# Reworking a nanobody against a Persicobacter DUF721 protein

Our starting design was a nanobody of 119 residues, and its position on the target was uncertain: it had no reliably predicted way of sitting there. The target was a DUF721 domain-containing protein from Persicobacter, possibly just one domain of it.

Here is the target: MRYKKPYEPGLRRKKDTSSVNESFAEYLKEFRLKDKYQATQVVSSWPELMGQAINSRTDKIFLNEGILYVKLNSSAMRQELAIAKQRVLEILWERFPKEIVYDVRFM

And here is the starting binder: QVQLVESGGGLVQAGGSLRLSCAASGITDSIAYGGWYRQAPGKERELVAGIILNVGLTYYADSVKGRFTISRDNAKNTVYLQMNSLKPEDTAVYYCAALNDLSSDRYYWGQGTQVTVSS

This is the structural model for those sequences.
């Protein structure tokens, strides 16, 4: 799922500035937790999205700074997936925003 | 433990169409990948199209995109290559290939089928 967009205060009232800063800080924390949750969901969805044959050949998988790293224990499968990279990304983008995962690398 | 048999090759005029079939038998329930490769005389074998089974993910060599379509019939353990708008440059022996879980880095290959495209 997606995160809530940052909310900008639009009301022109004389208010306690520390109260606005506290609300903004809490909003930023909630935003970061949603991003972390989505990143975890990308990794956990790999078996469902790619199927048993690919998942059984996946040794390690992790998301770092928008790049999904997939270590495969089959050099033939790694080679084929590298060729099919754009199709893999299209599958991911049907479920996740590009901001969460914009690239995949097979190793 | 997996046997692949190609069929559907032959002689066709440029601009024509041909459909290749690759039937798999033996222990097929662990097949992860099906694909088509081709080899012209004096050249190395090259990828034409592939399909990653279970999700149906397909991909193609640039030289055949838009003209060739790979597909599958899971009930018959068969992978197809529909070749449209054929060119003399497509003339080659076409080979079916498969990967399965039991031989993770080893392709199983068919015997090959000749496709000849005349001008």
């Amino acid at each position: 799922m997606r995160y809530k967009k940052p909310y900008e205060p639009g009301l022109r009232r004389k208010k306690d500035t520390s109260s606005v800063n506290e609300s903004f800080a809490e909003y930023l924390k909630e935003f970061r937790l949603k991003d972390k949750y989505q990143a975890t969901q990308v990794v956990s969805s790999w078996p469902e999205l790619m199927g048993q044959a690919i998942n059984s050949r996946t040794d390690k998988i992790f998301l770092n700074e928008g790049i999904l790293y997939v270590k495969l224990n089959s050099s033939a499968m790694r080679q084929e997936l590298a060729i099919a990279k754009q199709r893999v990304l299209e599958i991911l983008w049907e479920r996740f925003p590009k901001e969460i995962v914009y690239d995949v690398r097979f190793m | 433990q997996v046997q692949l048999v190609e069929s559907g090759g032959g002689l066709v005029q440029a601009g024509g169409s041909l459909r290749l079939s690759c039937a798999a038998s033996g222990i097929t329930d662990s097949i992860a990948y099906g694909g088509w490769y081709r080899q012209a005389p004096g050249k190395e074998r090259e990828l034409v199209a592939g399909i990653i089974l279970n999700v149906g993910l397909t991909y193609y060599a640039d030289s055949v995109k838009g003209r060739f379509t790979i597909s599958r019939d899971n009930a018959k353990n068969t992978v197809y290559l529909q070749m449209n708008s054929l060119k003399p440059e497509d003339t080659a022996v076409y080979y079916c290939a498969a990967l399965n879980d039991l031989s993770s880095d080893r392709y199983y290959w068919g015997q090959g089928t000749q496709v000849t495209v005349s001008s």

Every structure and outcome you'll hear about came from computation, with nothing measured at the bench. Residues are numbered sequentially along each chain, without antibody-specific numbering.

## 1. V to I at position 55

Our model estimated that V to I at position 55, in CDR2, boosted binding. The binder now took a defined pose, with I55 against the target's M50. The extra carbon may have helped it reach that hydrophobic side chain. This mutant became the running best.

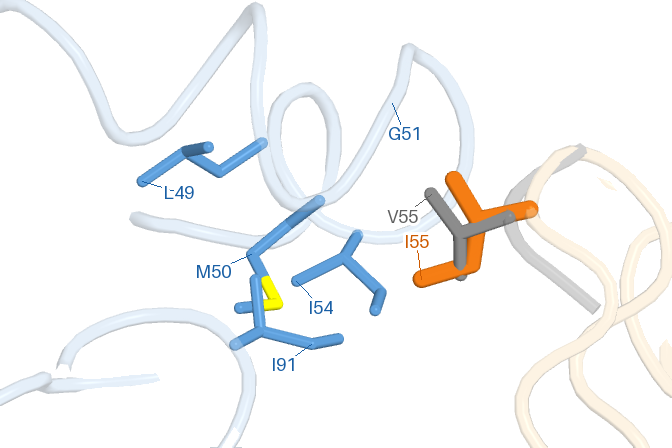
V to I at position 55 near target L49, M50, G51, I54 and I91, with the old side chain gray, the new one orange and the target's residues blue. Each close-up shows one of several predicted models, with close polar atoms joined by dashes; the text goes by what most predictions agree on, which may be fewer bonds.

## 2. Y to Q at position 33

I'd call Y to Q at position 33 a heavy loser for predicted binding. The binder's Y33, in CDR1, had lain against the target's E80 and hydrogen-bonded to it. Glutamine can donate hydrogen bonds too, but it is flexible and has no ring, and the pose became uncertain.

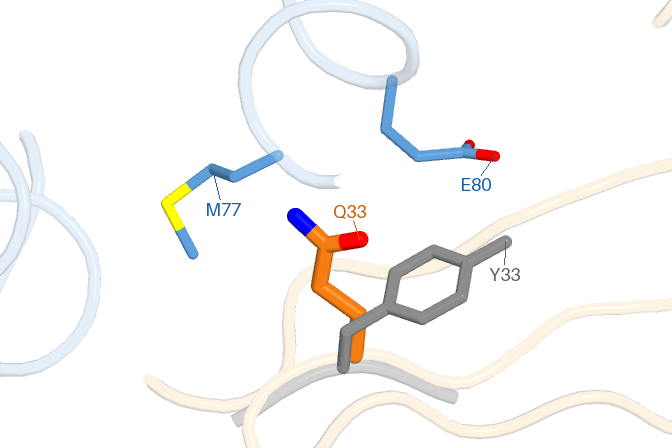
Y to Q at position 33, beside target M77 and E80.

## 3. Y to A at position 59

Binding was modelled for Y to A at position 59, which hurt it badly. This CDR2 tyrosine had hydrogen-bonded to the target's E80 while resting on I83 and A84. Alanine removed both ring and hydroxyl, probably too much to lose, and no reliable pose remained.

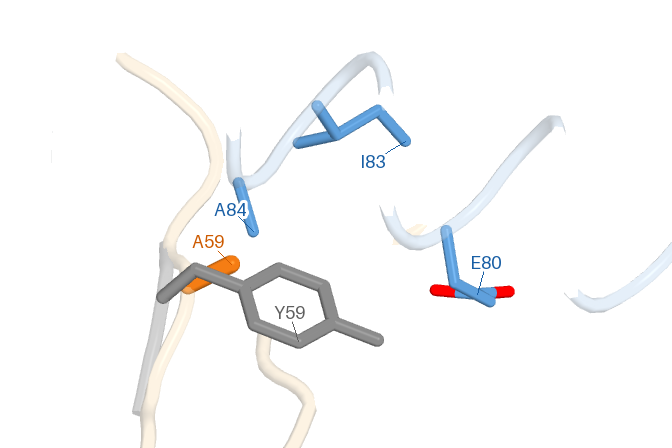
Y to A at position 59, laid onto the earlier pose, with target E80, I83 and A84.

## 4. Y to R at position 33

When Y to R at position 33 was applied, predicted binding went far down. You might have expected arginine to trade the tyrosine's hydrogen bond for a salt bridge with the target's E80. Instead, the binder lost its defined placement. Opposite charge apparently could not substitute for the tyrosine's fit.

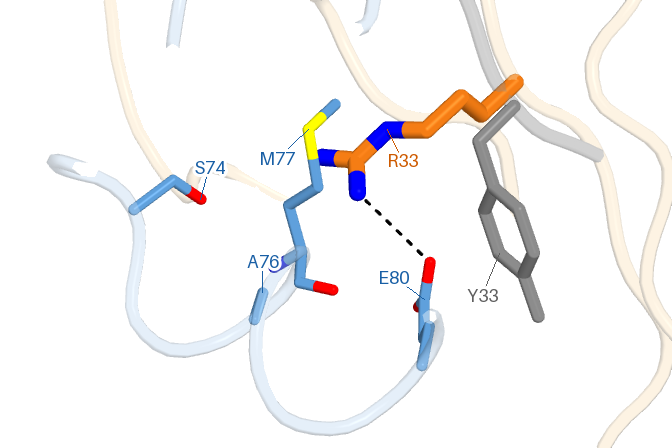
Y to R at position 33, near target S74, A76, M77 and E80.

## 5. Y to L at position 33

The sequence containing Y to L at position 33 was predicted to bind more loosely. Leucine offered hydrophobic bulk but no hydrogen bond for the target's E80, and the pose was again unreliable. The drop was smaller than with glutamine or arginine, perhaps because leucine kept some of the ring's nonpolar character.

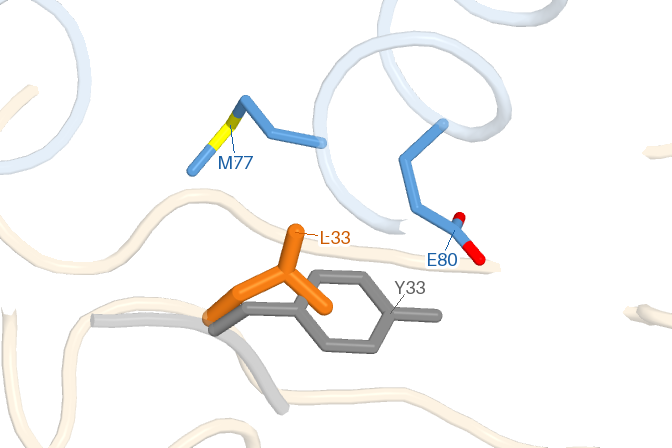
Y to L at position 33, alongside target M77 and E80.

## 6. Y to E at position 59

The mutant with Y to E at position 59 was a far weaker predicted binder than the running best, and it had no settled pose. The replacement put a carboxylate where a hydroxyl had bonded to the target's E80. Like charges probably repelled, and the target's I83 and A84 lost their aromatic partner too.

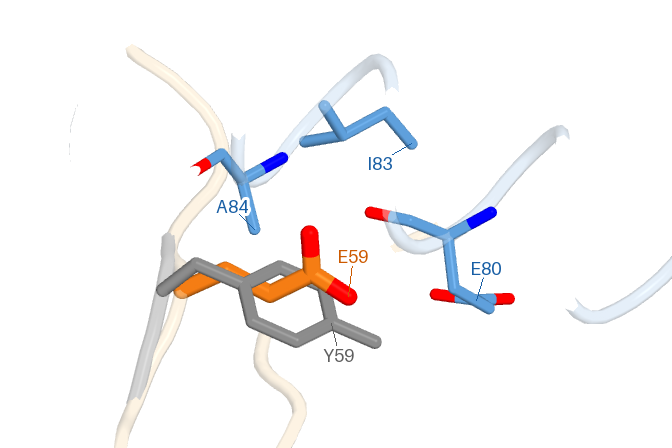
Y to E at position 59, overlaid on the earlier pose, with target E80, I83 and A84.

## 7. L to N at position 57

Our model estimated that L to N at position 57 diminished binding. This CDR2 leucine had nestled against the target's R87 and I91. A polar amide was probably a poor match for isoleucine and the hydrocarbon stretch of arginine, and the binder's placement became doubtful.

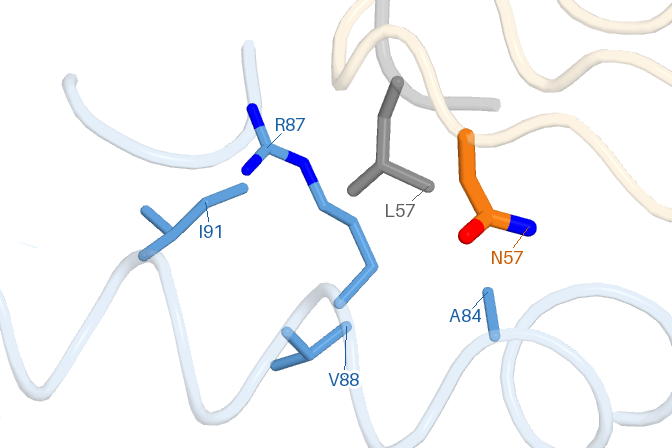
L to N at position 57, facing target A84, R87, V88 and I91.

## 8. Y to N at position 33

I'd call Y to N at position 33 a loser by a wide margin for modelled binding. Asparagine, like glutamine, offered an amide in place of the ring that had met the target's E80, and it too left no dependable pose. Merely having a hydrogen-bond donor seemed insufficient.

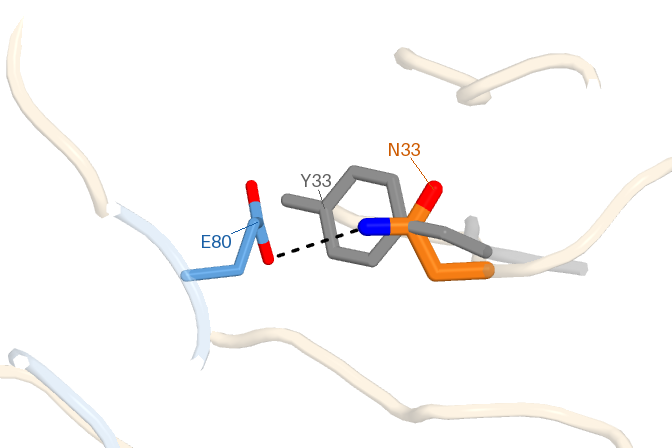
Y to N at position 33, next to target E80.

## 9. N to K at position 54

Binding was computed for N to K at position 54, which hurt it severely. The binder's N54, in CDR2, had hydrogen-bonded to the backbone of the target's M50. With lysine, the complex had no trustworthy arrangement. A long, positive side chain may have suited that stretch of backbone poorly.

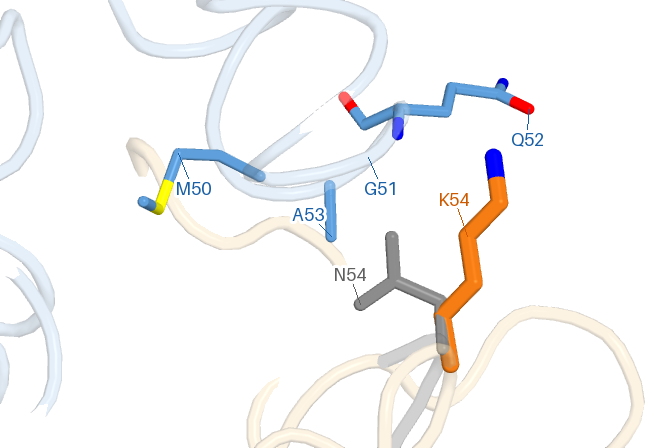
N to K at position 54, placed on the earlier pose, with target M50, G51, Q52 and A53.

## 10. L to K at position 57

With L to K at position 57 applied, expected binding fell steeply. Leucine's contacts with the target's R87 and I91 gave way to an uncertain pose. Lysine fared worse than asparagine had, plausibly because it brought positive charge toward R87 as well as disturbing a hydrophobic contact.

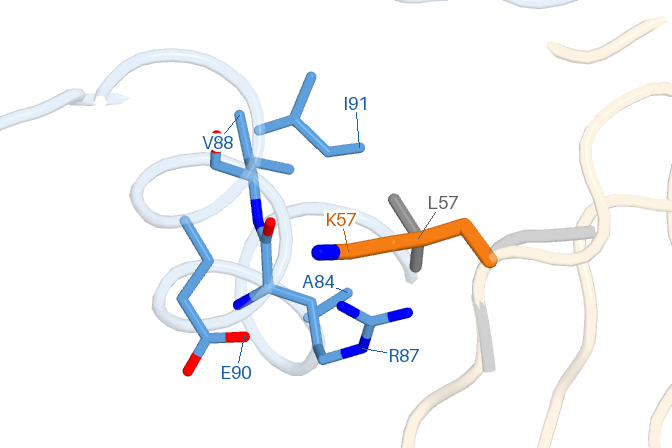
L to K at position 57, superposed on the earlier pose, with target A84, R87, V88, E90 and I91.

## 11. I to F at position 52

The sequence containing I to F at position 52 bound much more tightly in the prediction. The binder's isoleucine, in CDR2, had touched only the target's I54, whereas phenylalanine also reached E80 and L81. The ring probably filled the space between those helices better.

In CDR3, the binder's L99 lost contact with the target's M77, and its D101 lost a salt bridge to the target's R57. Even so, this mutant became the running best.

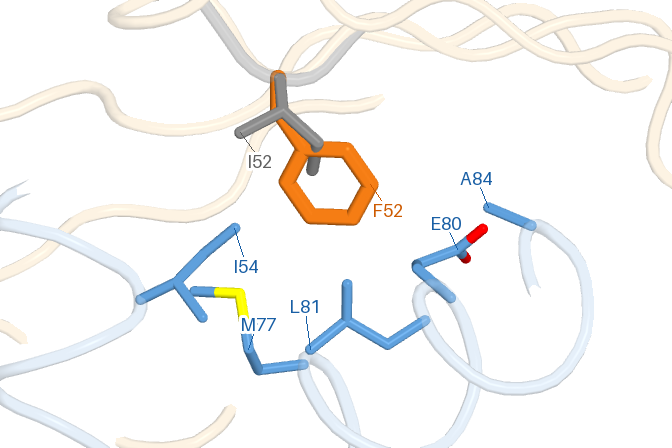
I to F at position 52, among target I54, M77, E80, L81 and A84.

## 12. Y to T at position 33

The mutant with Y to T at position 33 was a weaker predicted binder than the running best. Threonine kept both the contact and the hydrogen bond with the target's E80, and the binder's L99 regained the target's M77. However, the binder's framework residue Y37 lost its own bond to E80, which may explain the decline.

This replacement was made with F52 present, so it wasn't directly comparable with the earlier ones at position 33.

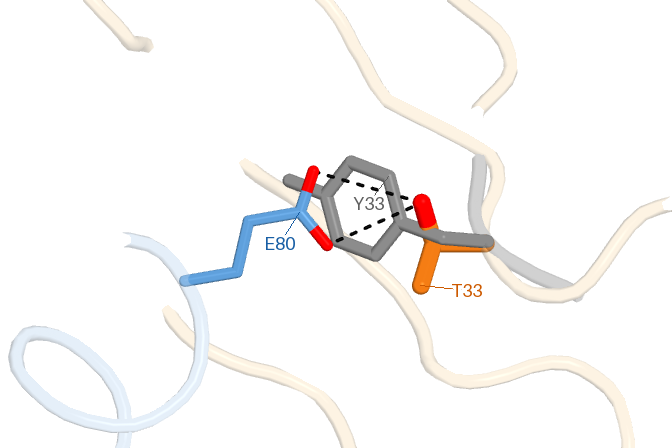
Y to T at position 33, with target E80.

## 13. N to R at position 54 and D to G at position 105

Our model estimated that N to R at position 54, together with D to G at position 105, greatly diminished binding. The binder's N54 had by then only grazed the target's A53. Its D105, in CDR3, had contacted and hydrogen-bonded to the target's S74 and S75, and bonded to the backbone of S75 and A76.

No clear pose survived. Glycine removed the bonding side chain, while arginine echoed the earlier lysine at 54, so either could have been responsible.

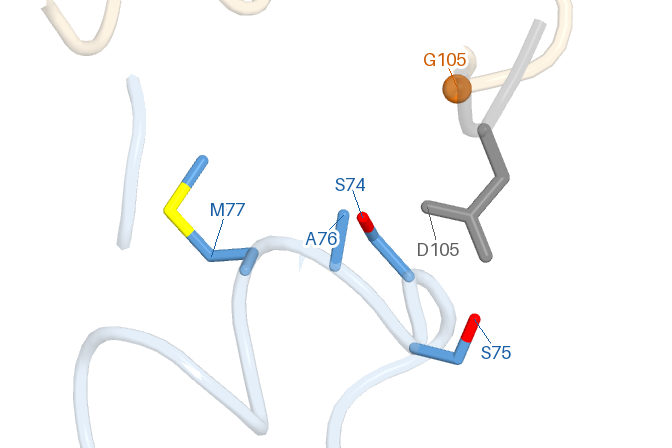
D to G at position 105, laid onto the earlier pose, with target S74, S75, A76 and M77.

## 14. T to I at position 28 and N to E at position 54

I'd call T to I at position 28, combined with N to E at position 54, a winner for predicted binding. Position 28, in CDR1, made no lasting target contact before or after. Where asparagine had merely brushed the target's A53, glutamate lay against G51 and Q52 and hydrogen-bonded to the backbone of Q52 and A53.

Backbone NH groups at the start of a helix often welcome a carboxylate, which offers a plausible explanation, though neither replacement was tested alone. Both went into the running best.

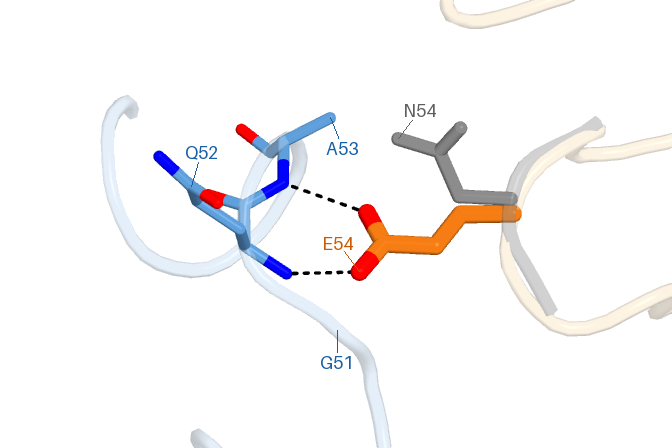
N to E at position 54, beside target G51, Q52 and A53.

## 15. F to V at position 52 and E to K at position 54

Binding was modelled for F to V at position 52 plus E to K at position 54, which hurt it greatly. The pose became uncertain. Valine was probably too small to span the target's I54, E80 and L81, and lysine could not accept glutamate's backbone hydrogen bonds from Q52 and A53. We couldn't apportion the loss between them.

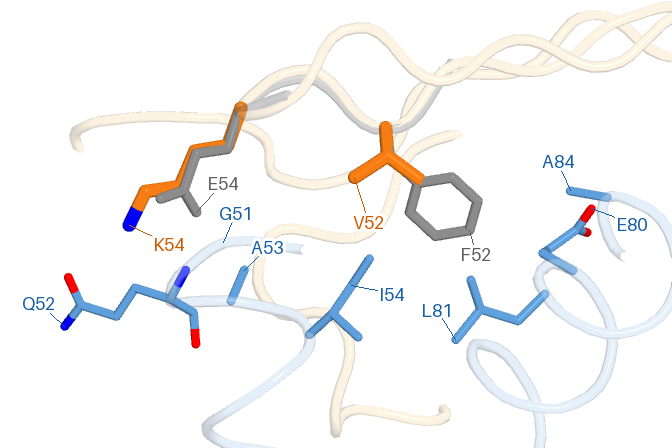
F to V at position 52 and E to K at position 54, overlaid on the earlier pose, with target G51, Q52, A53, I54, E80, L81 and A84.

## 16. Y to I at position 59 and D to N at position 105

When Y to I at position 59 and D to N at position 105 were applied, predicted binding went down. Isoleucine still touched the target's E80, I83 and A84 but lacked the hydrogen bond to E80. Asparagine kept aspartate's bond to the target's S75 backbone and added contacts and hydrogen bonds with S74 and S75.

Meanwhile, the binder's L57 slipped off the target's I91, and its T58 lost a backbone hydrogen bond to the target's R87. The CDR2 losses may have outweighed the CDR3 gains, although the replacements weren't separated.

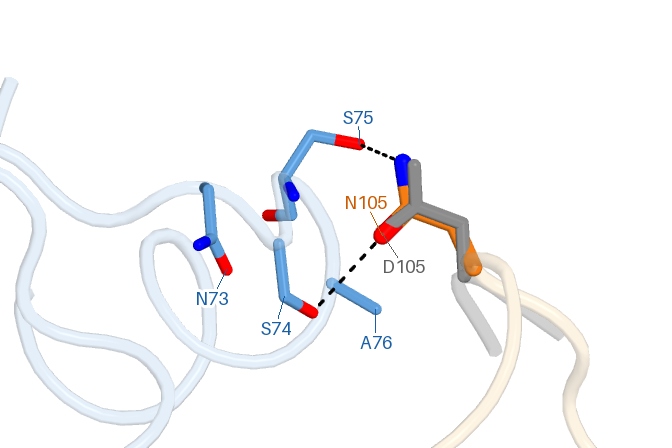
D to N at position 105, near target N73, S74, S75 and A76.

## 17. L to E at position 102

The sequence containing L to E at position 102 bound with about unchanged tightness in the model. This CDR3 leucine had hydrogen-bonded through its backbone to the target's R57, whereas glutamate only skimmed that arginine and formed no salt bridge. The binder's N100 gained a backbone bond to R57, and its F52 reached the target's M77, perhaps compensating. The running best kept its leucine.

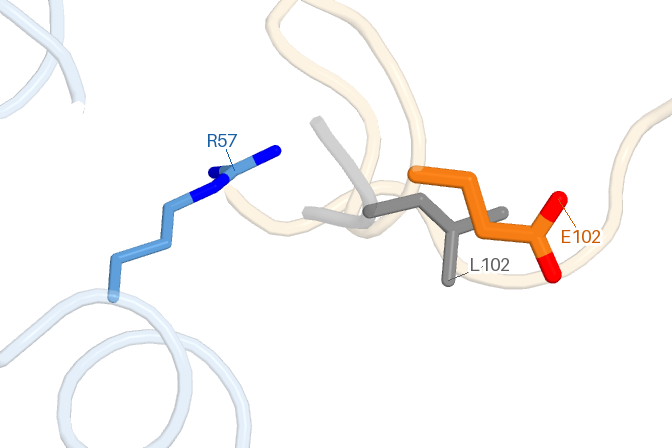
L to E at position 102, with target R57.

## The final design and what the target wanted

The best design overall was mutant 14, carrying T to I at position 28, I to F at position 52, N to E at position 54 and V to I at position 55. It had a confidently modelled interface and far better predicted binding than the start.

Here is its sequence: QVQLVESGGGLVQAGGSLRLSCAASGIIDSIAYGGWYRQAPGKERELVAGIFLEIGLTYYADSVKGRFTISRDNAKNTVYLQMNSLKPEDTAVYYCAALNDLSSDRYYWGQGTQVTVSS

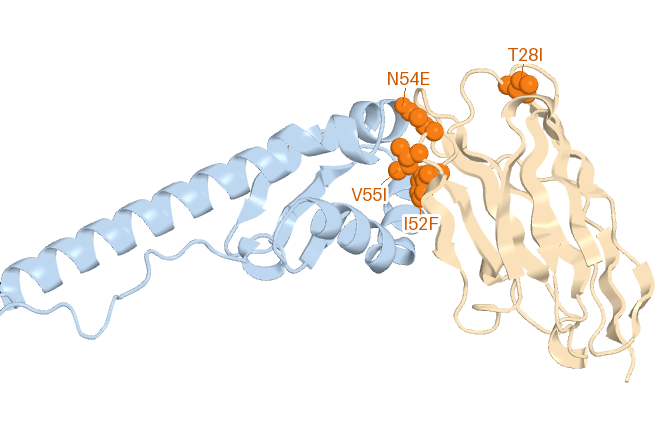
The whole final complex, with the target pale blue, the binder pale orange and the side chains that differ from the start as orange spheres.

So what did the predictions favor? First, they favored tyrosines around the target's E80. The binder's Y33, Y37, Y59 and Y107 all hydrogen-bonded to it, and every mutant that replaced Y33 or Y59 fell behind.

Second, they favored hydrophobic side chains in CDR2: an aromatic F52 against the target's I54 and L81, I55 against M50, and L57 against R87 and I91. Glutamate at binder position 54 suited the target's Q52 and A53 backbone, though its gain came together with I28.

The binder's L47 contacted the target's I83 and its T58 bonded to R87, but neither was varied. In CDR3, D105 bonded to the target's S75 backbone, while position 102 tolerated either leucine or glutamate.

The predictions argued against positive charge at binder positions 33, 54 and 57, an amide at 33 or 57, and a tiny or acidic side chain at 59. Above all, they favored keeping the tyrosines on the target's E80 and a close hydrophobic fit beside them.